The starting design was a 68-residue minibinder lying against an acetyl esterase family enzyme from Eubacteriales.

Starting design: ELRFRMREVEAGGGRYFKLEVVYRYRDARGRRRKLELDIYAPPAEARRLRRRNRDYRRNAREFFRPLQ

Target, possibly one domain of the enzyme: MSDVNGFLTRPLVLICPGGGYEFTFDRKAEAIAVQYIARGFHACVLRYSVVPAKFPQSLYELAWSVAYLRKHAAEYGIKPDKIIVAGFSAGGHLAASLGVFWDKDWLAKETELSAEQMKPNGLLLS

Predicted structure:
């Protein structure tokens, strides 16, 4: 019989919060994460680079985060093919950008990742 | 530079654990940048996340190294 990983794995929601100030991120993002945990997901918040950093640096960071979570899914109890990227306000634009560009050669070159490593398995846009 | 911290949080009437993974790096133009992944765990998974903290640090360092 397989080990514990096969019985404990869950899909993951990776949350891209909106706003530009840390206190706004903390309050809103944590509340959202807890709601998804209650519904049987693992939850993660990406606090991506903000001012003075600009797009696409945050897109690279999102891509790296998805690939990291997928590569180490067993260690975190995550289903590696069920990594859902959720975005709210400005974070929604970031999440949508990965959904549009995950398979583009320029993004693979910039991140040093394959499309399969960066692919979101779903999007939740608000 | 990588920093890992495990914290207990209370939210939504329950206790949860948060693994903070902070990665500071320099982008292609030499500018200092930071990303943070906050990985939340329900109580049932808290021991697994706590016990694997050392492994998470090693894995994050190895994976995020190409960002530099």
């Amino acid at each position: 019989m397989s080990d514990v990983n096969g019985f404990l794995t869950r899909p993951l929601v990776l949350i891209c919060p909106g706003g530009g100030y840390e206190f706004t991120f903390d309050r809103k993002a944590e509340a959202i994460a807890v709601q998804y945990i209650a519904r049987g997901f693992h939850a993660c918040v990406l606090r991506y680079s903000v001012v003075p950093a600009k797009f696409p640096q945050s897109l690279y960071e999102l891509a790296w985060s998805v690939a990291y979570l997928r590569k180490h899914a067993a260690e975190y109890g995550i289903k590696p093919d069920k990594i859902i990227v959720a975005g709210f306000s400005a974070g929604g634009h970031l999440a949508a950008s990965l959904g549009v560009f995950w398979d583009k050669d320029w993004l693979a070159k910039e991140t040093e990742l394959s499309a399969e490593q960066m692919k979101p398995n779903g999007l939740l846009l608000s | 530079e990588l920093r890992f911290r495990m914290r207990e949080v209370e939210a939504g009437g329950g206790r949860y654990f948060k693994l903070e993974v902070v990665y500071r790096y320099r982008d292609a133009r030499g500018r200092r940048r930071k990303l943070e992944l906050d990985i939340y765990a329900p109580p049932a998974e808290a021991r697994r996340l706590r016990r694997r903290n050392r492994d998470y640090r090693r894995n994050a360092r190895e994976f995020f190294r190409p960002l530099q």

The binder's third strand paired with the target strand from A43 to R47, and its helix rested on target W64, Y68, H72 and Y76. The structures and binding effects described here, however plausible, were computed rather than measured.

The first mutant was Y16S+K34H+E45Q+R48G. Binder Y16 had rested on target V34 and I37 and E45 on target H42, while K34 hydrogen-bonded through its backbone to target S49 and R48 to the backbone of target A74. It came out behind the start in the prediction. H34 bonded to target S49 and E61 and Q45 kept its contact, but S16 only grazed its patch and G48 held nothing steadily. Lost aromatic packing was one possible cause.

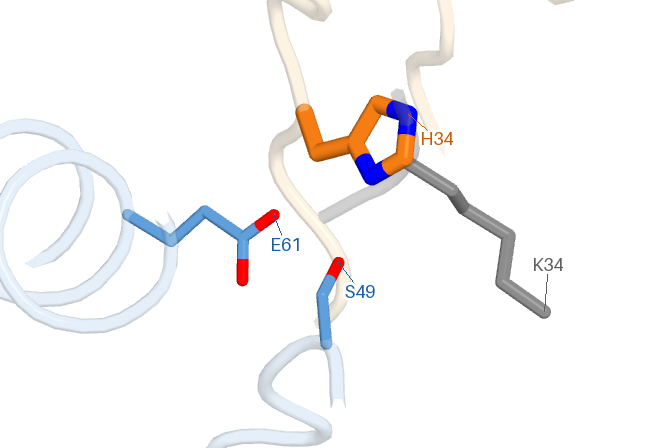
K34H beside target S49 and E61, with the old side chain gray, the new one orange and target residues blue. Here and below, any dashes link polar atoms that lie close in one sampled model; the text goes by what most predictions agree on, which may be fewer bonds.

L67Y replaced a helix leucine that lay against target W64. In the prediction, this mutant fell behind. The tyrosine bonded to the backbone of target T111 and E112, perhaps a poor exchange for covering the tryptophan.

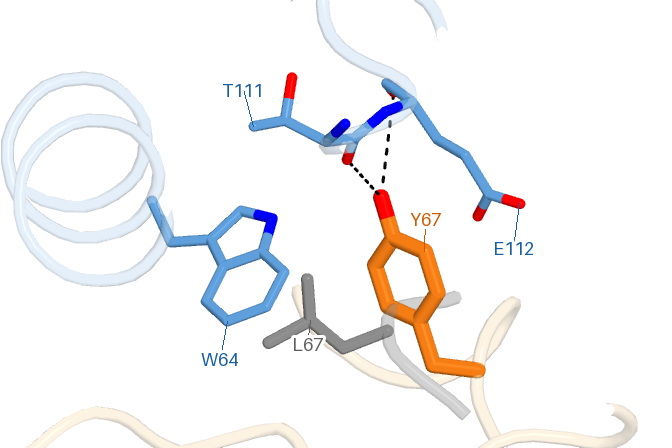
L67Y with target W64, T111 and E112.

L35Y+R48A changed a third-strand leucine touching target L46 and E61, and the arginine bonded to target A74. The prediction put it level with the reference, still the starting design. Y35 kept both contacts and added target W64, while A48 met target G6 and F7. Position 35 apparently had room for a ring.

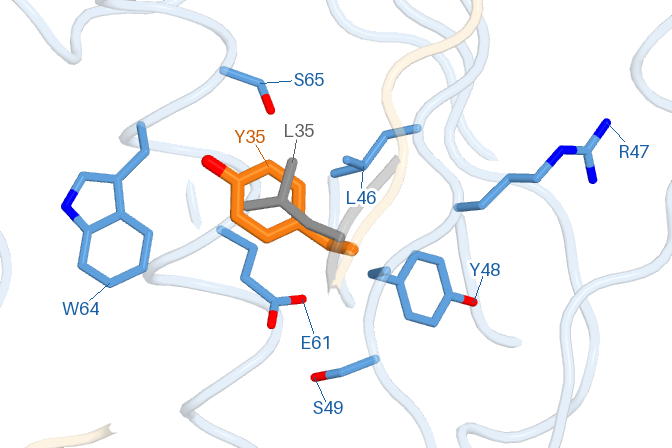
L35Y among target L46, R47, Y48, S49, E61, W64 and S65.

F64M exchanged a helix phenylalanine resting on target Y68. The predicted standing hardly moved. Methionine found no steady partner, suggesting that this contact contributed little. Binder Y25 also lost its hydrogen bonds to target Q57 and E61 without evident cost.

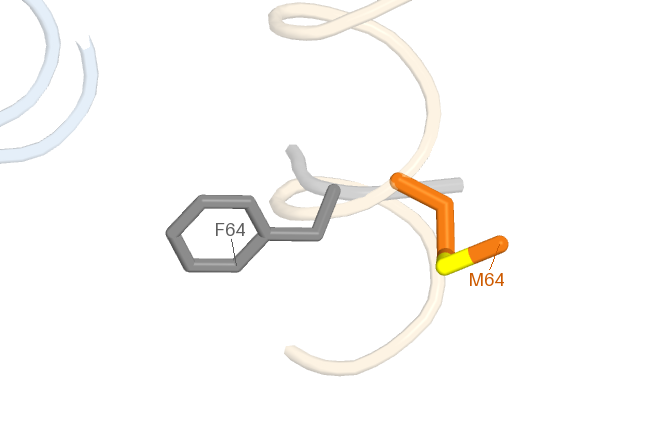
F64M, with no target residue close enough to draw.

In L37T+D38V, the old leucine had nestled among target C44, L46, S65 and Y68, and the aspartate had formed a salt bridge with target R47. The pair came out behind in the prediction. T37 touched target C44 and bonded to S65, while V38 kept the backbone pairing with target V45 but had no charge to offer. An underfilled pocket, the missing bridge or both could have been responsible.

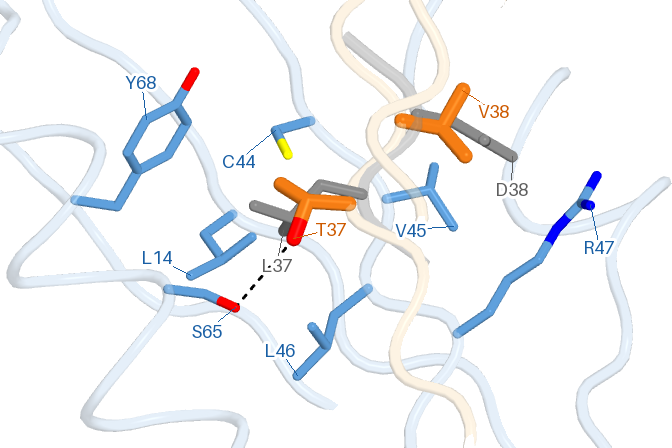
L37T+D38V with target L14, C44 to R47, S65 and Y68.

R33K altered a third-strand arginine that touched target A53, and the mutant finished about even in the prediction. Lysine lay against target W64 and formed a salt bridge with E112, an exchange of contacts that seemed to bring no net benefit.

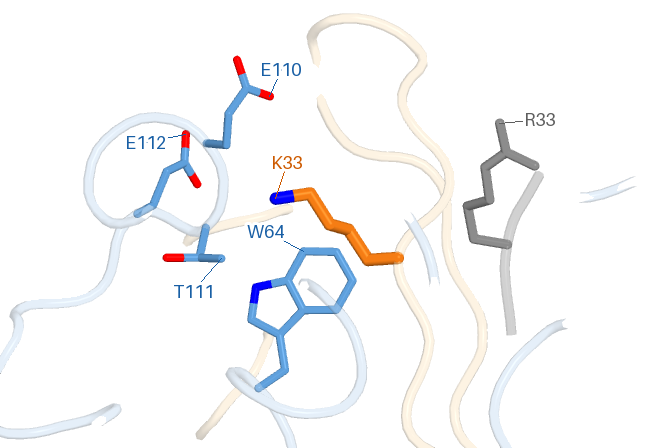
R33K near target W64, E110, T111 and E112.

D27Y+L35K+E36Q+R52Y involved two residues, D27 and R52, that only brushed target Q57 and E75, respectively. Binder L35 had contacted target L46 and E61, and E36 had held target R47 by backbone pairing and a salt bridge. This mutant landed far behind in the prediction. It could not be placed reliably, so its contacts were unknown. Putting a charge against the nonpolar target L46 was a plausible cause, though not an isolated one.

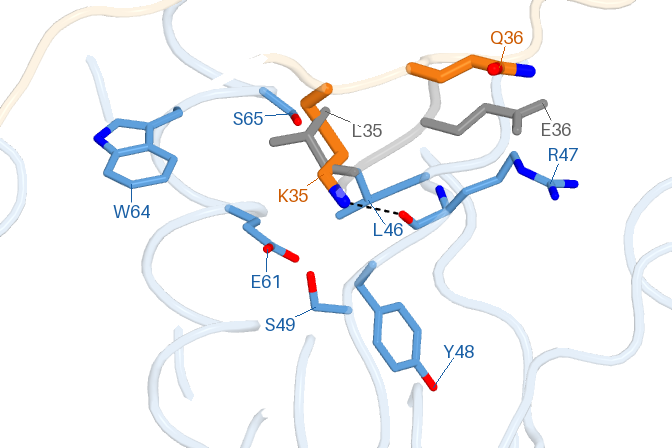
L35K+E36Q with target L46 to S49, E61, W64 and S65.

A28K+I39L changed a loop alanine with no steady partner and a strand isoleucine against target C44 and Y76. It came out ahead in the prediction and became the reference. K28 formed a salt bridge with target E110, and L39 kept the isoleucine's partners. The added charge pair or a better-fitting side chain may have helped.

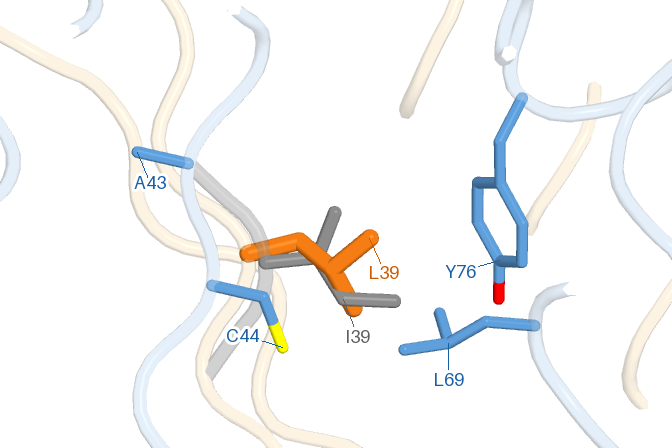
I39L beside target A43, C44, L69 and Y76.

K34E+E45N+R52A+F64M was built on that reference, where K34 bonded to target S49, E45 paired with target R10, R52 bonded to the backbone of target A74 and E75, and F64 touched target W64 and Y68. The prediction placed it behind. E34 kept the backbone bond, while N45, A52 and M64 touched target F7, Y76 and Y68, respectively. Losing the helix's polar links probably contributed.

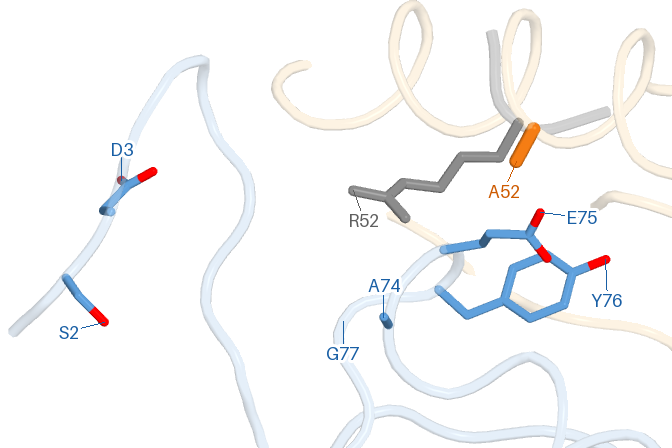
R52A with target S2, D3 and A74 to G77.

L37Y+L39I enlarged the leucine among target C44, L46, S65 and Y68, and restored isoleucine where L39 met target C44 and Y76. It trailed the reference in the prediction. Y37 gained a hydrogen bond to target S65 but lost Y68, and I39 lost target Y76. Since isoleucine had reached that residue in the start, the bulky tyrosine may have disturbed the fit.

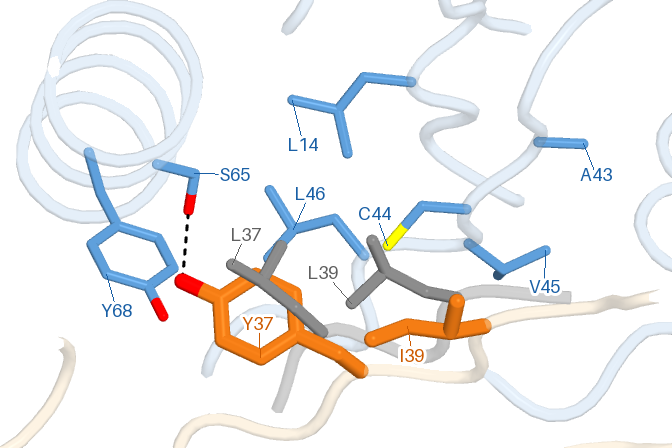
L37Y+L39I with target L14, A43 to L46, S65 and Y68.

F4Y+V9I modified the first strand, where F4 skimmed target Y68 and Y76 and V9 skimmed target E30. The mutant came out far behind in the prediction. Y4 had no steady contact, I9 pressed on target E30, and binder L19 and L35 lost target Y76 and L46, respectively. These shifts did not readily explain so large a drop.

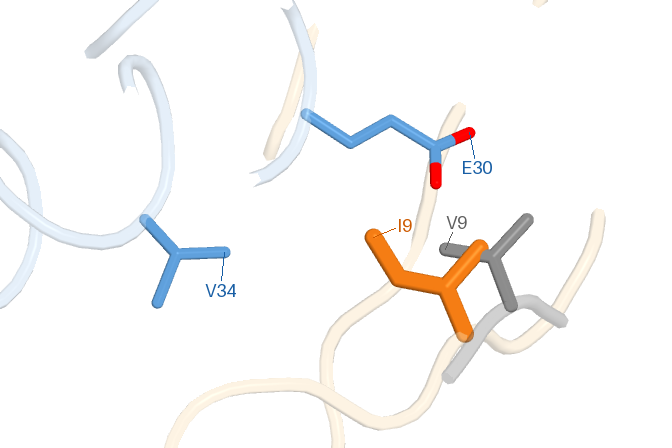
V9I next to target E30 and V34.

R33W put an aromatic ring in place of the arginine touching target A53. Mutant and reference were roughly tied in the prediction. Tryptophan spread over target W64, T111 and E112, but as with lysine, new contacts from this position seemed to matter little.

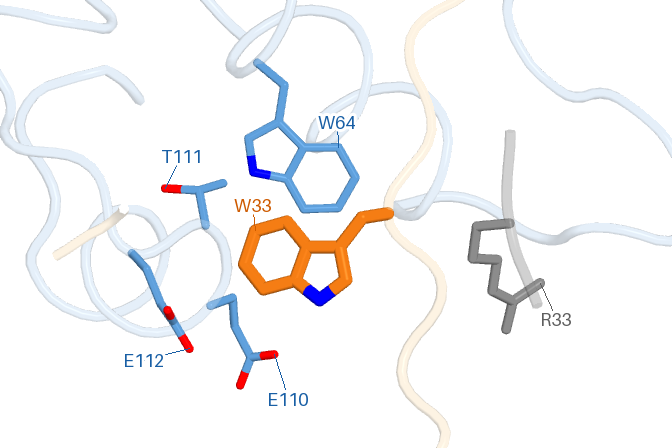
R33W near target W64, E110, T111 and E112.

Y56I+N59H changed helix neighbours, Y56 lying on target H72, E75 and Y76, and N59 on target H72. This pair moved ahead in the prediction and was carried forward. I56 retained target E75 and Y76, while H59 touched target H72 and E75 and hydrogen-bonded to the latter. A smaller residue beside a bonding ring may have suited this surface better.

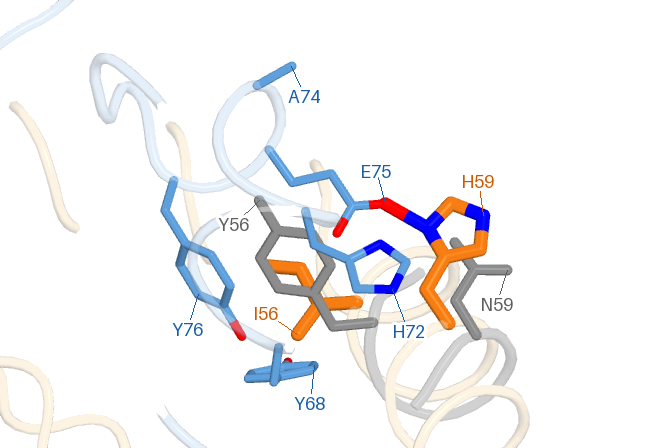
Y56I+N59H against target Y68, H72, A74, E75 and Y76.

Before E36D+L49H+I56W+L67F, binder E36 paired with target R47, L49 touched target Y76, I56 touched target E75 and Y76, and L67 covered target W64. The combination slipped behind in the prediction. D36 preserved the pairing, but H49 scarcely reached target Y76, W56 lost target E75, and F67 moved to target E112 and L113. Poorer helix packing was the likely cost.

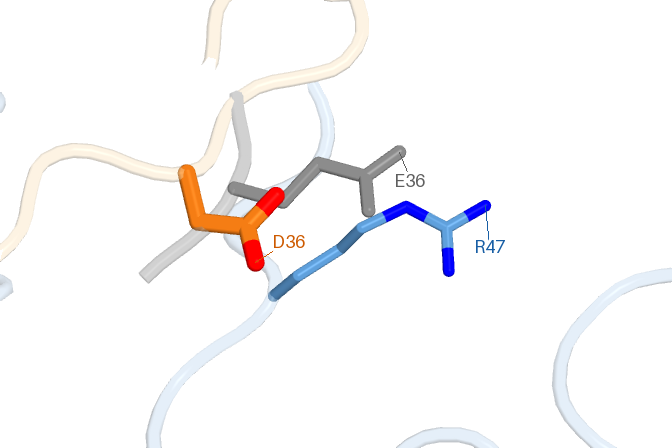
E36D beside target R47.

A41F enlarged an alanine at the end of the third strand that only grazed target I37. The prediction put this mutant ahead, making it the reference. The ring settled against target H42 and Y76, and binder L39 now reached target L69. As the sole mutation, A41F accounted for the gain, probably by covering surface that alanine had left open.

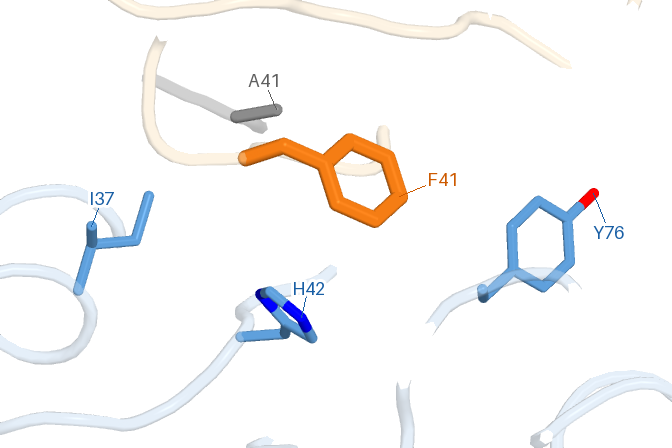
A41F with target I37, H42 and Y76.

In A11I+V21I+K34R+E36Q, the old A11 touched target E30, V21 had no steady partner, and K34 and E36 bonded through their backbones to target S49 and R47. It came out ahead in the prediction, and all its mutations were kept. I11 added target V34, I21 reached target Y68, R34 paired backbone to backbone with target S49, and Q36 kept the glutamate's contacts. Fuller nonpolar packing and longer strand pairing could both have helped.

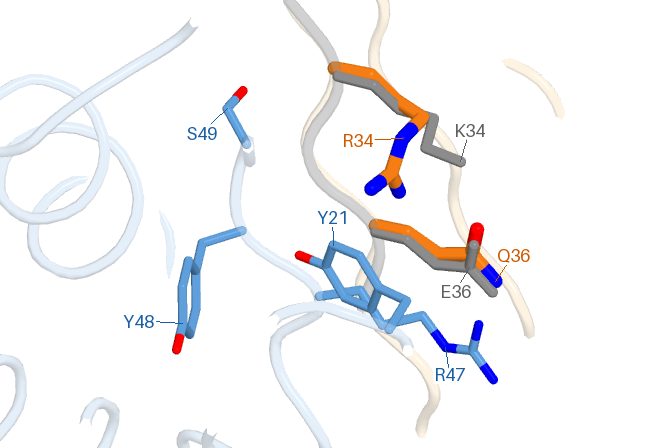
K34R+E36Q with target Y21, R47, Y48 and S49.

K18D+L67A reversed a positive charge lying near target R47 and shortened the leucine on target W64. The result was behind the reference in the prediction. D18 found no steady partner, and A67 merely brushed target E112. Uncovering the tryptophan may have outweighed any relief of charge repulsion.

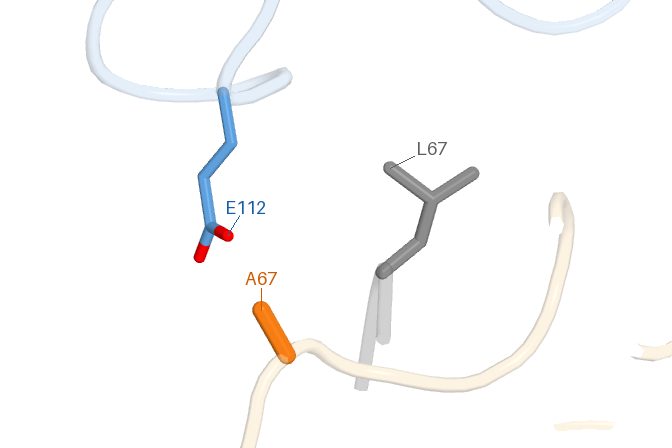
L67A near target E112.

The best design overall carried A11I+V21I+A28K+K34R+E36Q+I39L+A41F+Y56I+N59H. It came out far ahead of the start in the prediction, with a confidently modelled interface.

Its sequence: ELRFRMREVEIGGGRYFKLEIVYRYRDKRGRRRRLQLDLYFPPAEARRLRRRNRDIRRHAREFFRPLQ

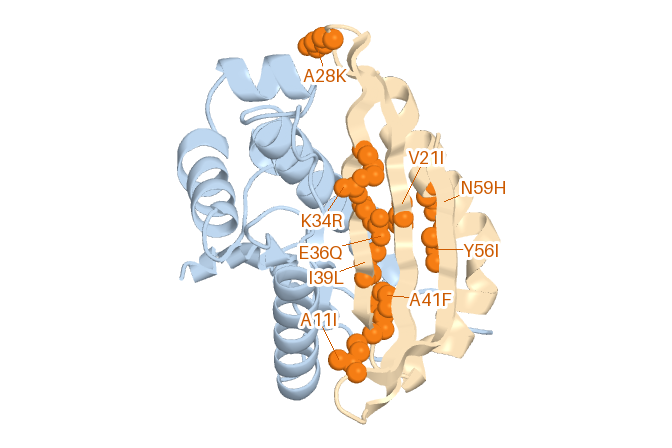
The final complex, with the target pale blue, the binder pale orange and side chains that differ from the start as orange spheres.

The predictions favored a binder strand paired with the target through the backbones of positions 34, 36, 38 and 40, with nonpolar side chains filling in alongside. On the binder, that meant leucine or tyrosine at 35, leucine at 37 and 39, and phenylalanine at 41, the only gain traced to a single mutation. Binder D38 and Y40 supplied polar links to target R47 and E30. Around that core, the favored combinations had isoleucines at 11, 21 and 56, histidine at 59 facing target E75, and lysine at 28 facing target E110, while binder F63 and L67 covered target Y68 and W64.

Binder positions 33 and 64 tolerated the single substitutions tried. The predictions disfavored every mutant that replaced L37 or L67, as well as F4Y+V9I and the combinations that put a charge at 35 or shrank Y16, although only L67Y among these was tested alone.